Q: An arginine on a strand, just past a loop of basic residues, marks this site on an HTH marR-type domain-containing protein from Pseudomonadota.

The target sequence is: MHDLLPSDTWSEAMEAFYFSYRAFTAKPDEILARRGLGRVHHRILFFIARQPGLSVKELLATLGVSKQALNLPLRQLQEMQLIRSDASESDKRKRLLSLTEEGAALEKALRSEQAHLLQRAFAEAGEQAVHGWLAVNQALAQPLQEA

The 90-residue starting minibinder is: MTREELFEISYNALSAAKSRLESGEISLDEAMDALADAIKELLDFLSENPTEENSEYLDAVFEVQWAWDDADDTKEQLIEIIEKLMEVLQ

Predicted complex (target, then binder):
């Protein structure tokens, strides 16, 4: 009965979300920090890896940040030769993003650490918890997708 | 090739493309090719040769790219974008 949950259940859920996120980002943060990079760089690398040829405008919309907030991280990744950009064949006004070989290696290392953590957590919690985790996170994200 | 040499070459190519577009000697698409090529060469050079000054120019070229991405596909808008990039290169 979801309407009859104890009042402290919401605080427990918020706290669990906070600590799980802290755990989820701990190793990636260490890897990124060795290169002077942070979480915004990780997000950029991740979404480019998932959608090779993602435009800069599409990346902006995905991250939900201003173009001013994106300029510096993009410049840094480009200067470090972790990403590259090319003019779109179909619309020359657009720059399409892709990972370099080194950028792909970094993204894979970051993703592997998080996959390792998820694999352990899912094994401990069980298959139904995985489905629940996906369902809850999708429901939480719903307003961003419809906005 | 030095930054100054690239900037001079790019400026002259853009100035020529603008003049030819204005006179009708080249198409809108040909002028867009010239702009895209200049931006690519500038972004590549500036990112491959990071200095404090070059990083500021890289930011400026990104801002021109952003403005172009938001622009309409009109001759007038393309000329404005070309002029904006030419200003960065001076």
């Amino acid at each position: 009965m979801h309407d009859l949950l104890p009042s402290d259940t919401w605080s427990e859920a918020m706290e669990a979300f906070y600590f799980s996120y802290r755990a989820f980002t701990a190793k990636p943060d260490e890897i990124l920090a060795r290169r002077g990079l942070g979480r915004v760089h990780h997000r950029i690398l991740f979404f480019i890896a998932r959608q090779p040829g993602l435009s800069v405008k599409e990346l902006l919309a995905t991250l939900g940040v201003s173009k001013q907030a994106l300029n510096l991280p993009l410049r840094q990744l480009q200067e470090m030769q972790l990403i590259r950009s090319d003019a779109s064949e179909s619309d020359k006004r657009k720059r399409l993003l892709s990972l370099t070989e080194e950028g792909a290696a970094l993204e894979k290392a970051l993703r592997s650490e998080q996959a390792h953590l998820l694999q352990r957590a899912f094994a401990e919690a069980g298959e139904q918890a995985v489905h629940g985790w996906l369902a809850v996170n999708q429901a939480l994200a719903q307003p961003l997708q419809e906005a | 090739m030095t930054r100054e040499e690239l900037f001079e070459i790019s400026y002259n190519a853009l100035s020529a493309a603008k003049s030819r577009l204005e006179s009708g000697e080249i198409s809108l698409d040909e002028a867009m090719d010239a702009l895209a090529d200049a931006i690519k060469e500038l972004l590549d050079f500036l990112s491959e040769n990071p200095t404090e000054e070059n990083s500021e120019y890289l930011d400026a070229v990104f801002e021109v790219q952003w403005a172009w991405d938001d622009a309409d596909d009109t001759k007038e808008q393309l000329i404005e974008i070309i002029e904006k990039l030419m200003e960065v290169l001076q």

How do the two meet?

A: The binder's helix 2 reaches target K92 and Q78. Its helix 3 lays aromatic side chains along the target and pairs acidic ones with target K57, K67 and R75. All structures and binding effects here are computed, not measured.

Q: Where does the first round's L43M variant stand relative to the starting binder?

A: Ahead, by prediction, so it becomes the parent sequence. On helix 2, L43 grazes target Q78, S85 and R95, and methionine grazes only the last two, which explains little. The benefit may be indirect: binder F62 gains packing against target L74 and Q78, although binder L58 loses target E79.

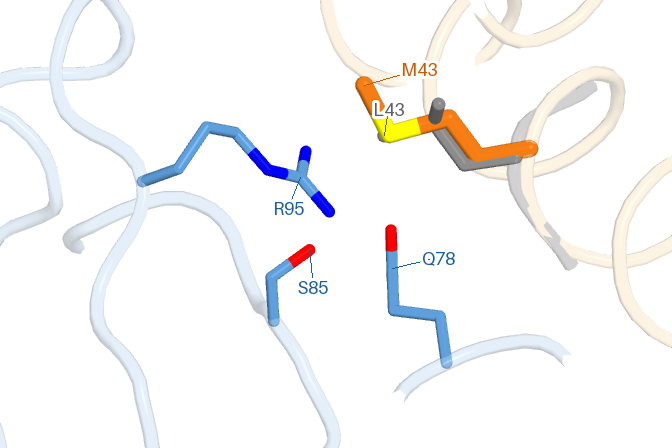
L43M beside target Q78, S85 and R95, with the old side chain gray, the new one orange and target residues blue. Dashes in these pictures mark polar contacts in a single prediction; the description keeps to bonds found in a majority of the models.

Q: How would you characterise K40Y together with W68Q?

A: Favourable: predicted binding improves, and both substitutions are carried forward. On helix 2, K40 forms a salt bridge with target D86, whereas tyrosine lies across S85, D86, A87 and R95, a strand surface that plausibly suits a flat ring. On helix 3, W68 covers target K92 and R93, while glutamine keeps only R93. This round alone cannot divide the credit.

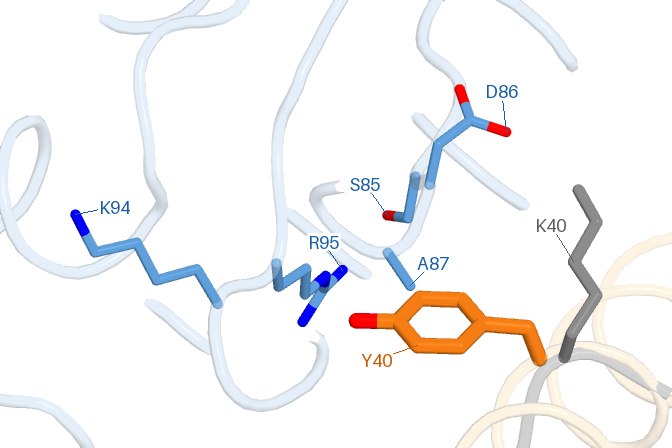
K40Y with target S85, D86, A87, K94 and R95.

Q: Would Y40K make a stronger or a weaker candidate?

A: Far weaker, the prediction suggests, so Y40 stays. With lysine back in place of the ring on the target's strands, no reliable binding arrangement emerges. This isolates position 40 and suggests that broad packing is worth more here than a possible salt bridge.

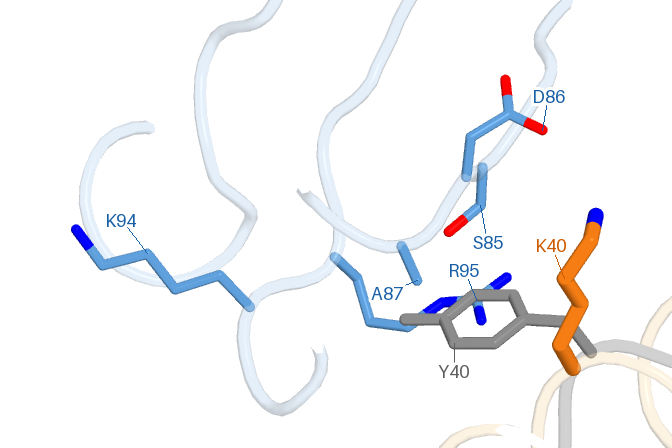
Y40K with target S85, D86, A87, K94 and R95.

Q: If we introduce A36E and S47R, should we expect improvement?

A: No, expect a steep decline. These small helix 2 residues fit against the target, A36 at K92 and S47 at Q78 and E79. The new charges look complementary, yet the variant cannot be placed with confidence. Longer side chains may crowd the interface, though either could be responsible.

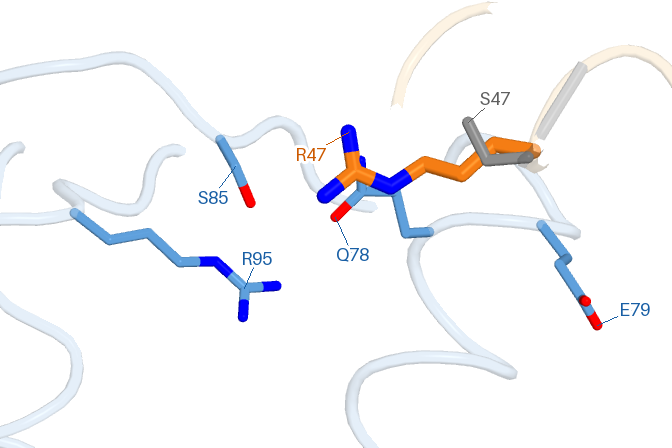
S47R laid onto the parent's pose, with target Q78, E79, S85 and R95.

Q: Where does D73Y stand against the parent sequence?

A: Far behind in predicted binding. D73, in a binder loop, forms a salt bridge with target R93. Tyrosine removes the charge and adds bulk, and the modelled complex becomes uncertain. An acid probably suits this basic target loop better.

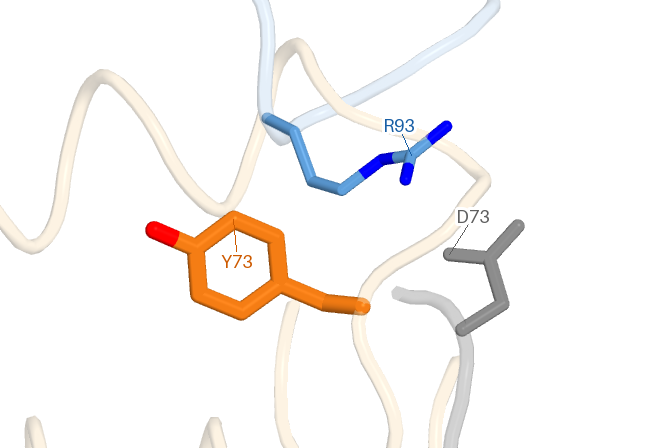
D73Y laid onto the parent's pose, with target R93.

Q: What is the effect of A71T?

A: Strongly unfavourable, as computed. The backbone of A71, in the same binder loop, hydrogen-bonds to target R93, which threonine only brushes. Binder S55 also loses its hydrogen bond and packing with target R75. A branched side chain may shift the backbone, so even a backbone contact can depend on residue choice.

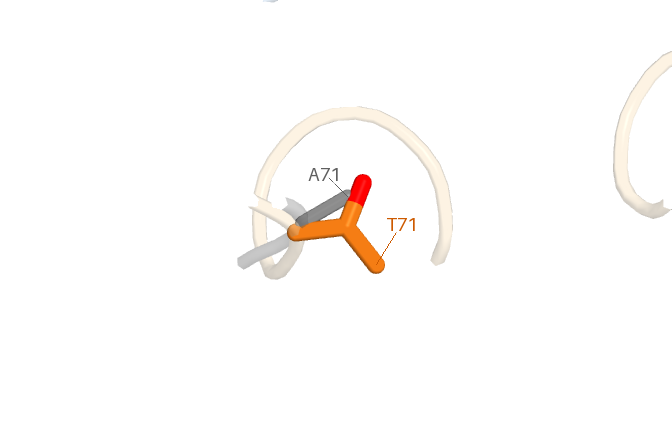
A71T, with no target residue near enough to be drawn.

Q: Is a variant with M43Q and Q68M stronger or weaker?

A: Much weaker, by prediction. In the parent sequence, M43 rests against target R95 and Q68 against target R93; the variant has no dependable fit. A polar amide may replace methionine's packing poorly, but neither substitution is tested alone.

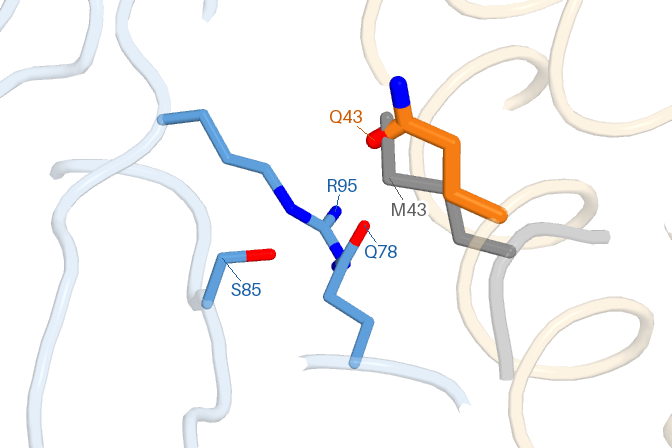
M43Q with target Q78, S85 and R95.

Q: Should Y40W with Q65M improve the binder?

A: No, a large decline is expected, with no trustworthy bound structure. Tryptophan may be too big for tyrosine's place on the target's strands. Q65, on helix 3, packs against target R95 and hydrogen-bonds to the backbone of target R93, a bond methionine is ill suited to replace. Either change could account for it.

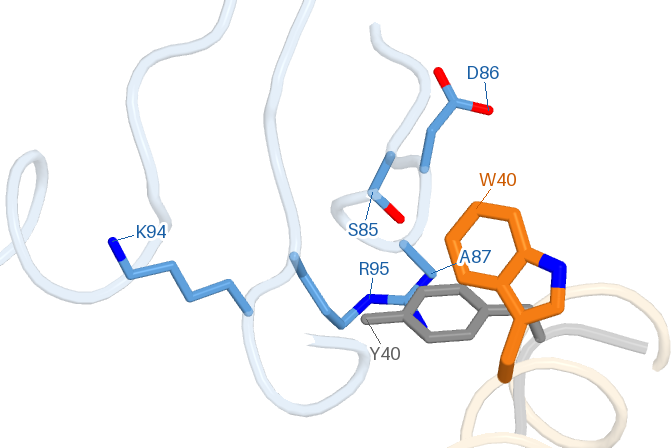
Y40W with target S85, D86, A87, K94 and R95.

Q: Where do Y40N and F62D leave the design?

A: Far behind the parent sequence in the predictions, and without a clear docking position. Two rings go at once: Y40 from the target's strands, and F62, on helix 3, from target L74, R75 and R95. Aspartate might attract the arginines, but small polar groups probably cannot cover the same surface.

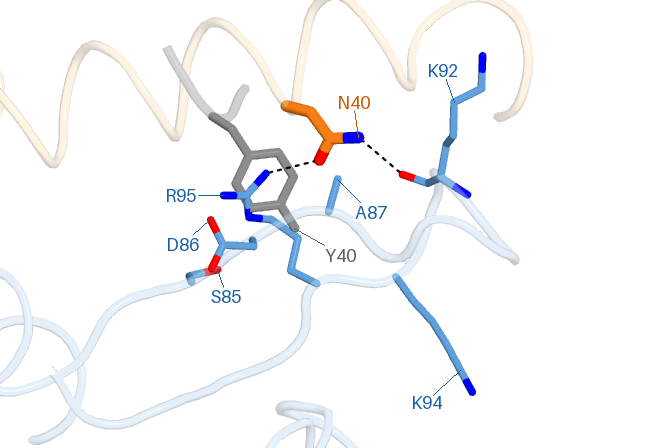
Y40N with target S85, D86, A87, K92, K94 and R95.

Q: How would you describe the effect of Q65A with Q68R?

A: Unfavourable: predicted binding suffers greatly, and the new contacts cannot be read reliably. Alanine lacks the amide that Q65 offers to the backbone of target R93. Arginine at binder position 68 would bring positive charge to that same basic loop. A lost bond and repulsion are both plausible.

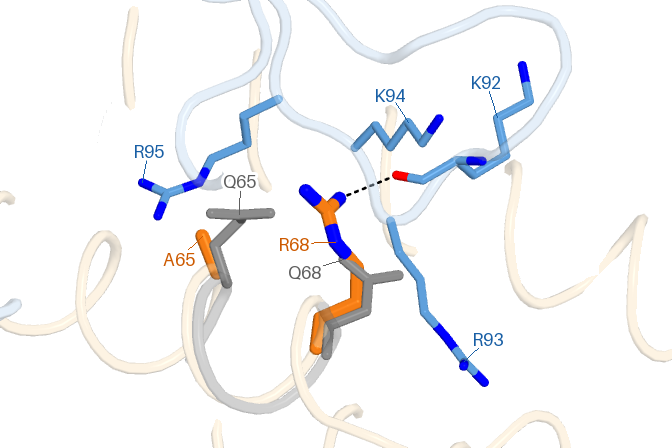
Q68R and Q65A with target K92, R93, K94 and R95.

Q: Would S47N with W66M be a stronger or a weaker candidate?

A: Far weaker, it seems from the modelling, which settles on no convincing complex. W66, on helix 3, spans target V56, L60 and K67 and hydrogen-bonds to N71. Methionine has neither its broad ring nor its NH donor. Asparagine may also fit poorly where S47 meets target Q78 and E79.

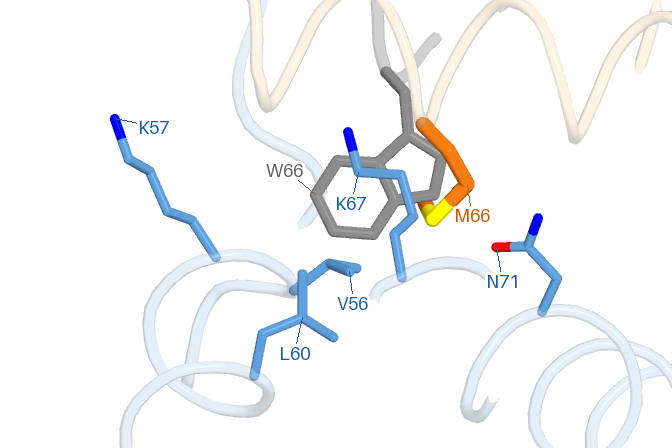
W66M with target V56, K57, L60, K67 and N71.

Q: If W66M comes with D59Q instead, should we expect a gain?

A: No, expect another large drop, again with uncertain placement. Besides losing the tryptophan, helix 3 loses the charge behind D59's salt bridge to target R75. Both declines share W66M, which casts suspicion on it without isolating it.

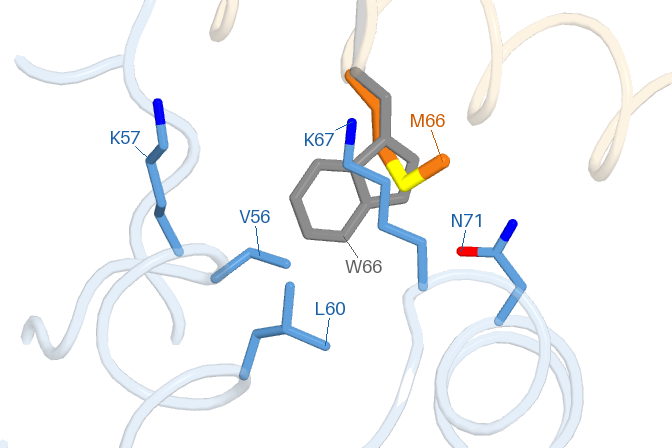
W66M laid onto the parent's pose, with target V56, K57, L60, K67 and N71.

Q: How does E48R with D70N compare with the parent sequence?

A: It is predicted to fall far behind, with no well-defined interface. E48, on helix 2, only skims target Q81, while D70, on helix 3, forms salt bridges with target K57 and K67. Neutralising D70 looks the likelier cause, but both substitutions make the binder less negative against a basic site.

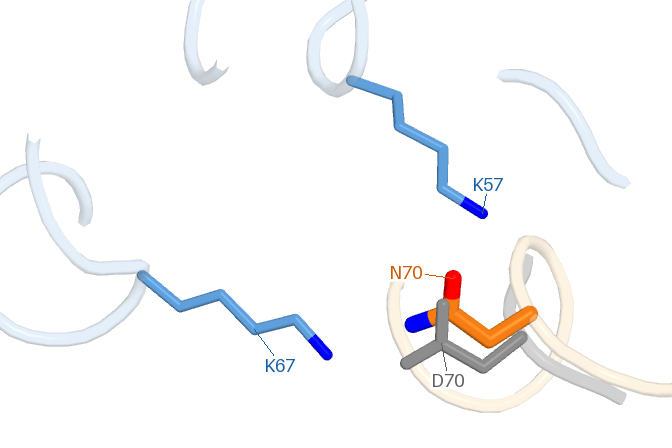
D70N laid onto the parent's pose, with target K57 and K67.

Q: What does Y40H do to binding?

A: Computed binding suffers badly. Histidine keeps the packing against target A87 and R95 and adds a hydrogen bond to R95, but gives up S85 and D86. Binder D37 and D44 gain salt bridges to target K92 and R95, while binder Q65 loses its hydrogen bond and binder S47 and F62 lose some packing. The new polar contacts apparently do not make up for the losses.

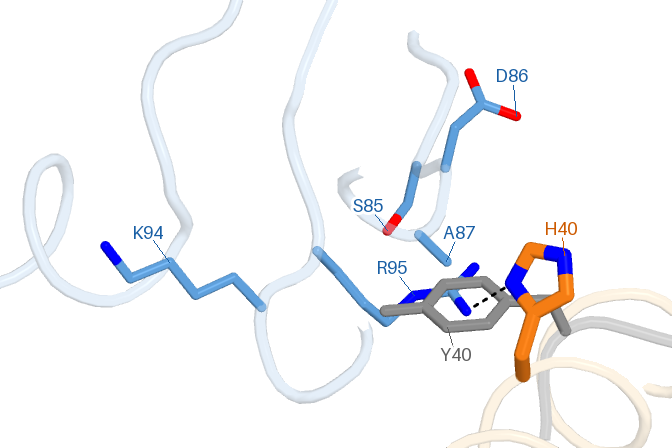
Y40H with target S85, D86, A87, K94 and R95.

Q: Is E48D with D59K a stronger or a weaker prospect?

A: Much weaker in prediction, with no credible bound arrangement. E48D shortens a side chain at the edge of the interface. D59K turns the acidic partner of target R75 into a like charge, probably the greater disturbance, although the pair does not prove it.

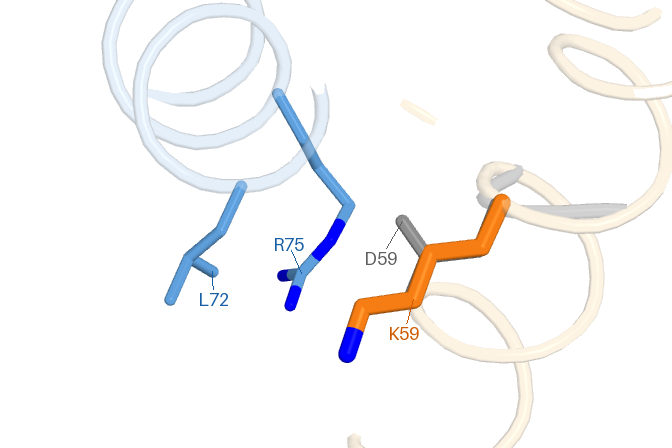
D59K laid onto the parent's pose, with target L72 and R75.

Q: If we introduce Q68W, should the binder improve?

A: Yes, a large improvement is expected, and this becomes the parent sequence. Glutamine contacts only target R93, whereas tryptophan covers K92 too. Binder D69 gains packing against target R93, though binder D73 loses its salt bridge there. The ring probably suits the long stems and positive tips of these basic residues. It also implies that K40Y succeeds in round two despite W68Q.

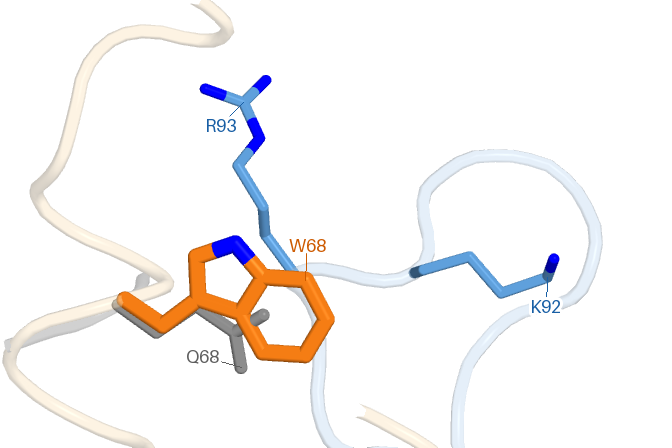
Q68W with target K92 and R93.

Q: Which design is best overall?

A: The one from that round, which differs from the start only by K40Y and L43M. It is predicted to bind far better than the start, with a confidently modelled interface.

Its sequence is: MTREELFEISYNALSAAKSRLESGEISLDEAMDALADAIYELMDFLSENPTEENSEYLDAVFEVQWAWDDADDTKEQLIEIIEKLMEVLQ

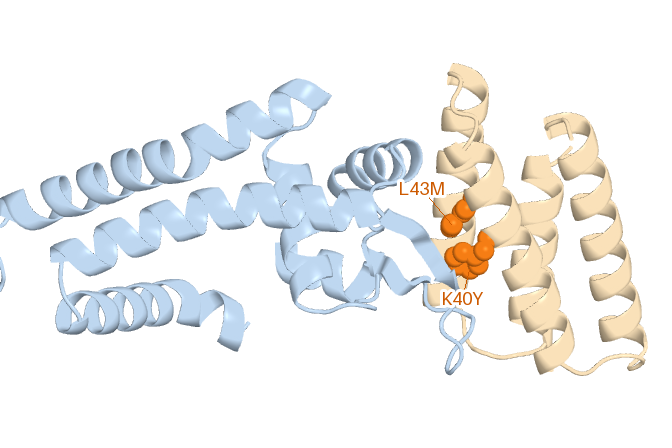
The final complex, with the target pale blue, the binder pale orange and the side chains changed by K40Y and L43M as orange spheres.

Q: What does this target want from a binder?

A: The predictions favour aromatic rings laid against its arginines and lysines. The clearest cases are binder Y40 on the strands, where lysine and histidine fare far worse, and W68 on the basic loop. Single substitutions also support methionine over leucine at binder position 43, alanine over threonine at 71, and aspartate over tyrosine at 73, although that salt bridge is absent from the final model.

Paired substitutions suggest, less firmly, keeping the binder's aromatic F62 and W66, hydrogen-bonding Q65, acidic D59 and D70, and small A36 and S47. The predictions discourage shrinking the rings, crowding close-fitting positions, and removing negative or adding positive charge opposite the target's basic residues.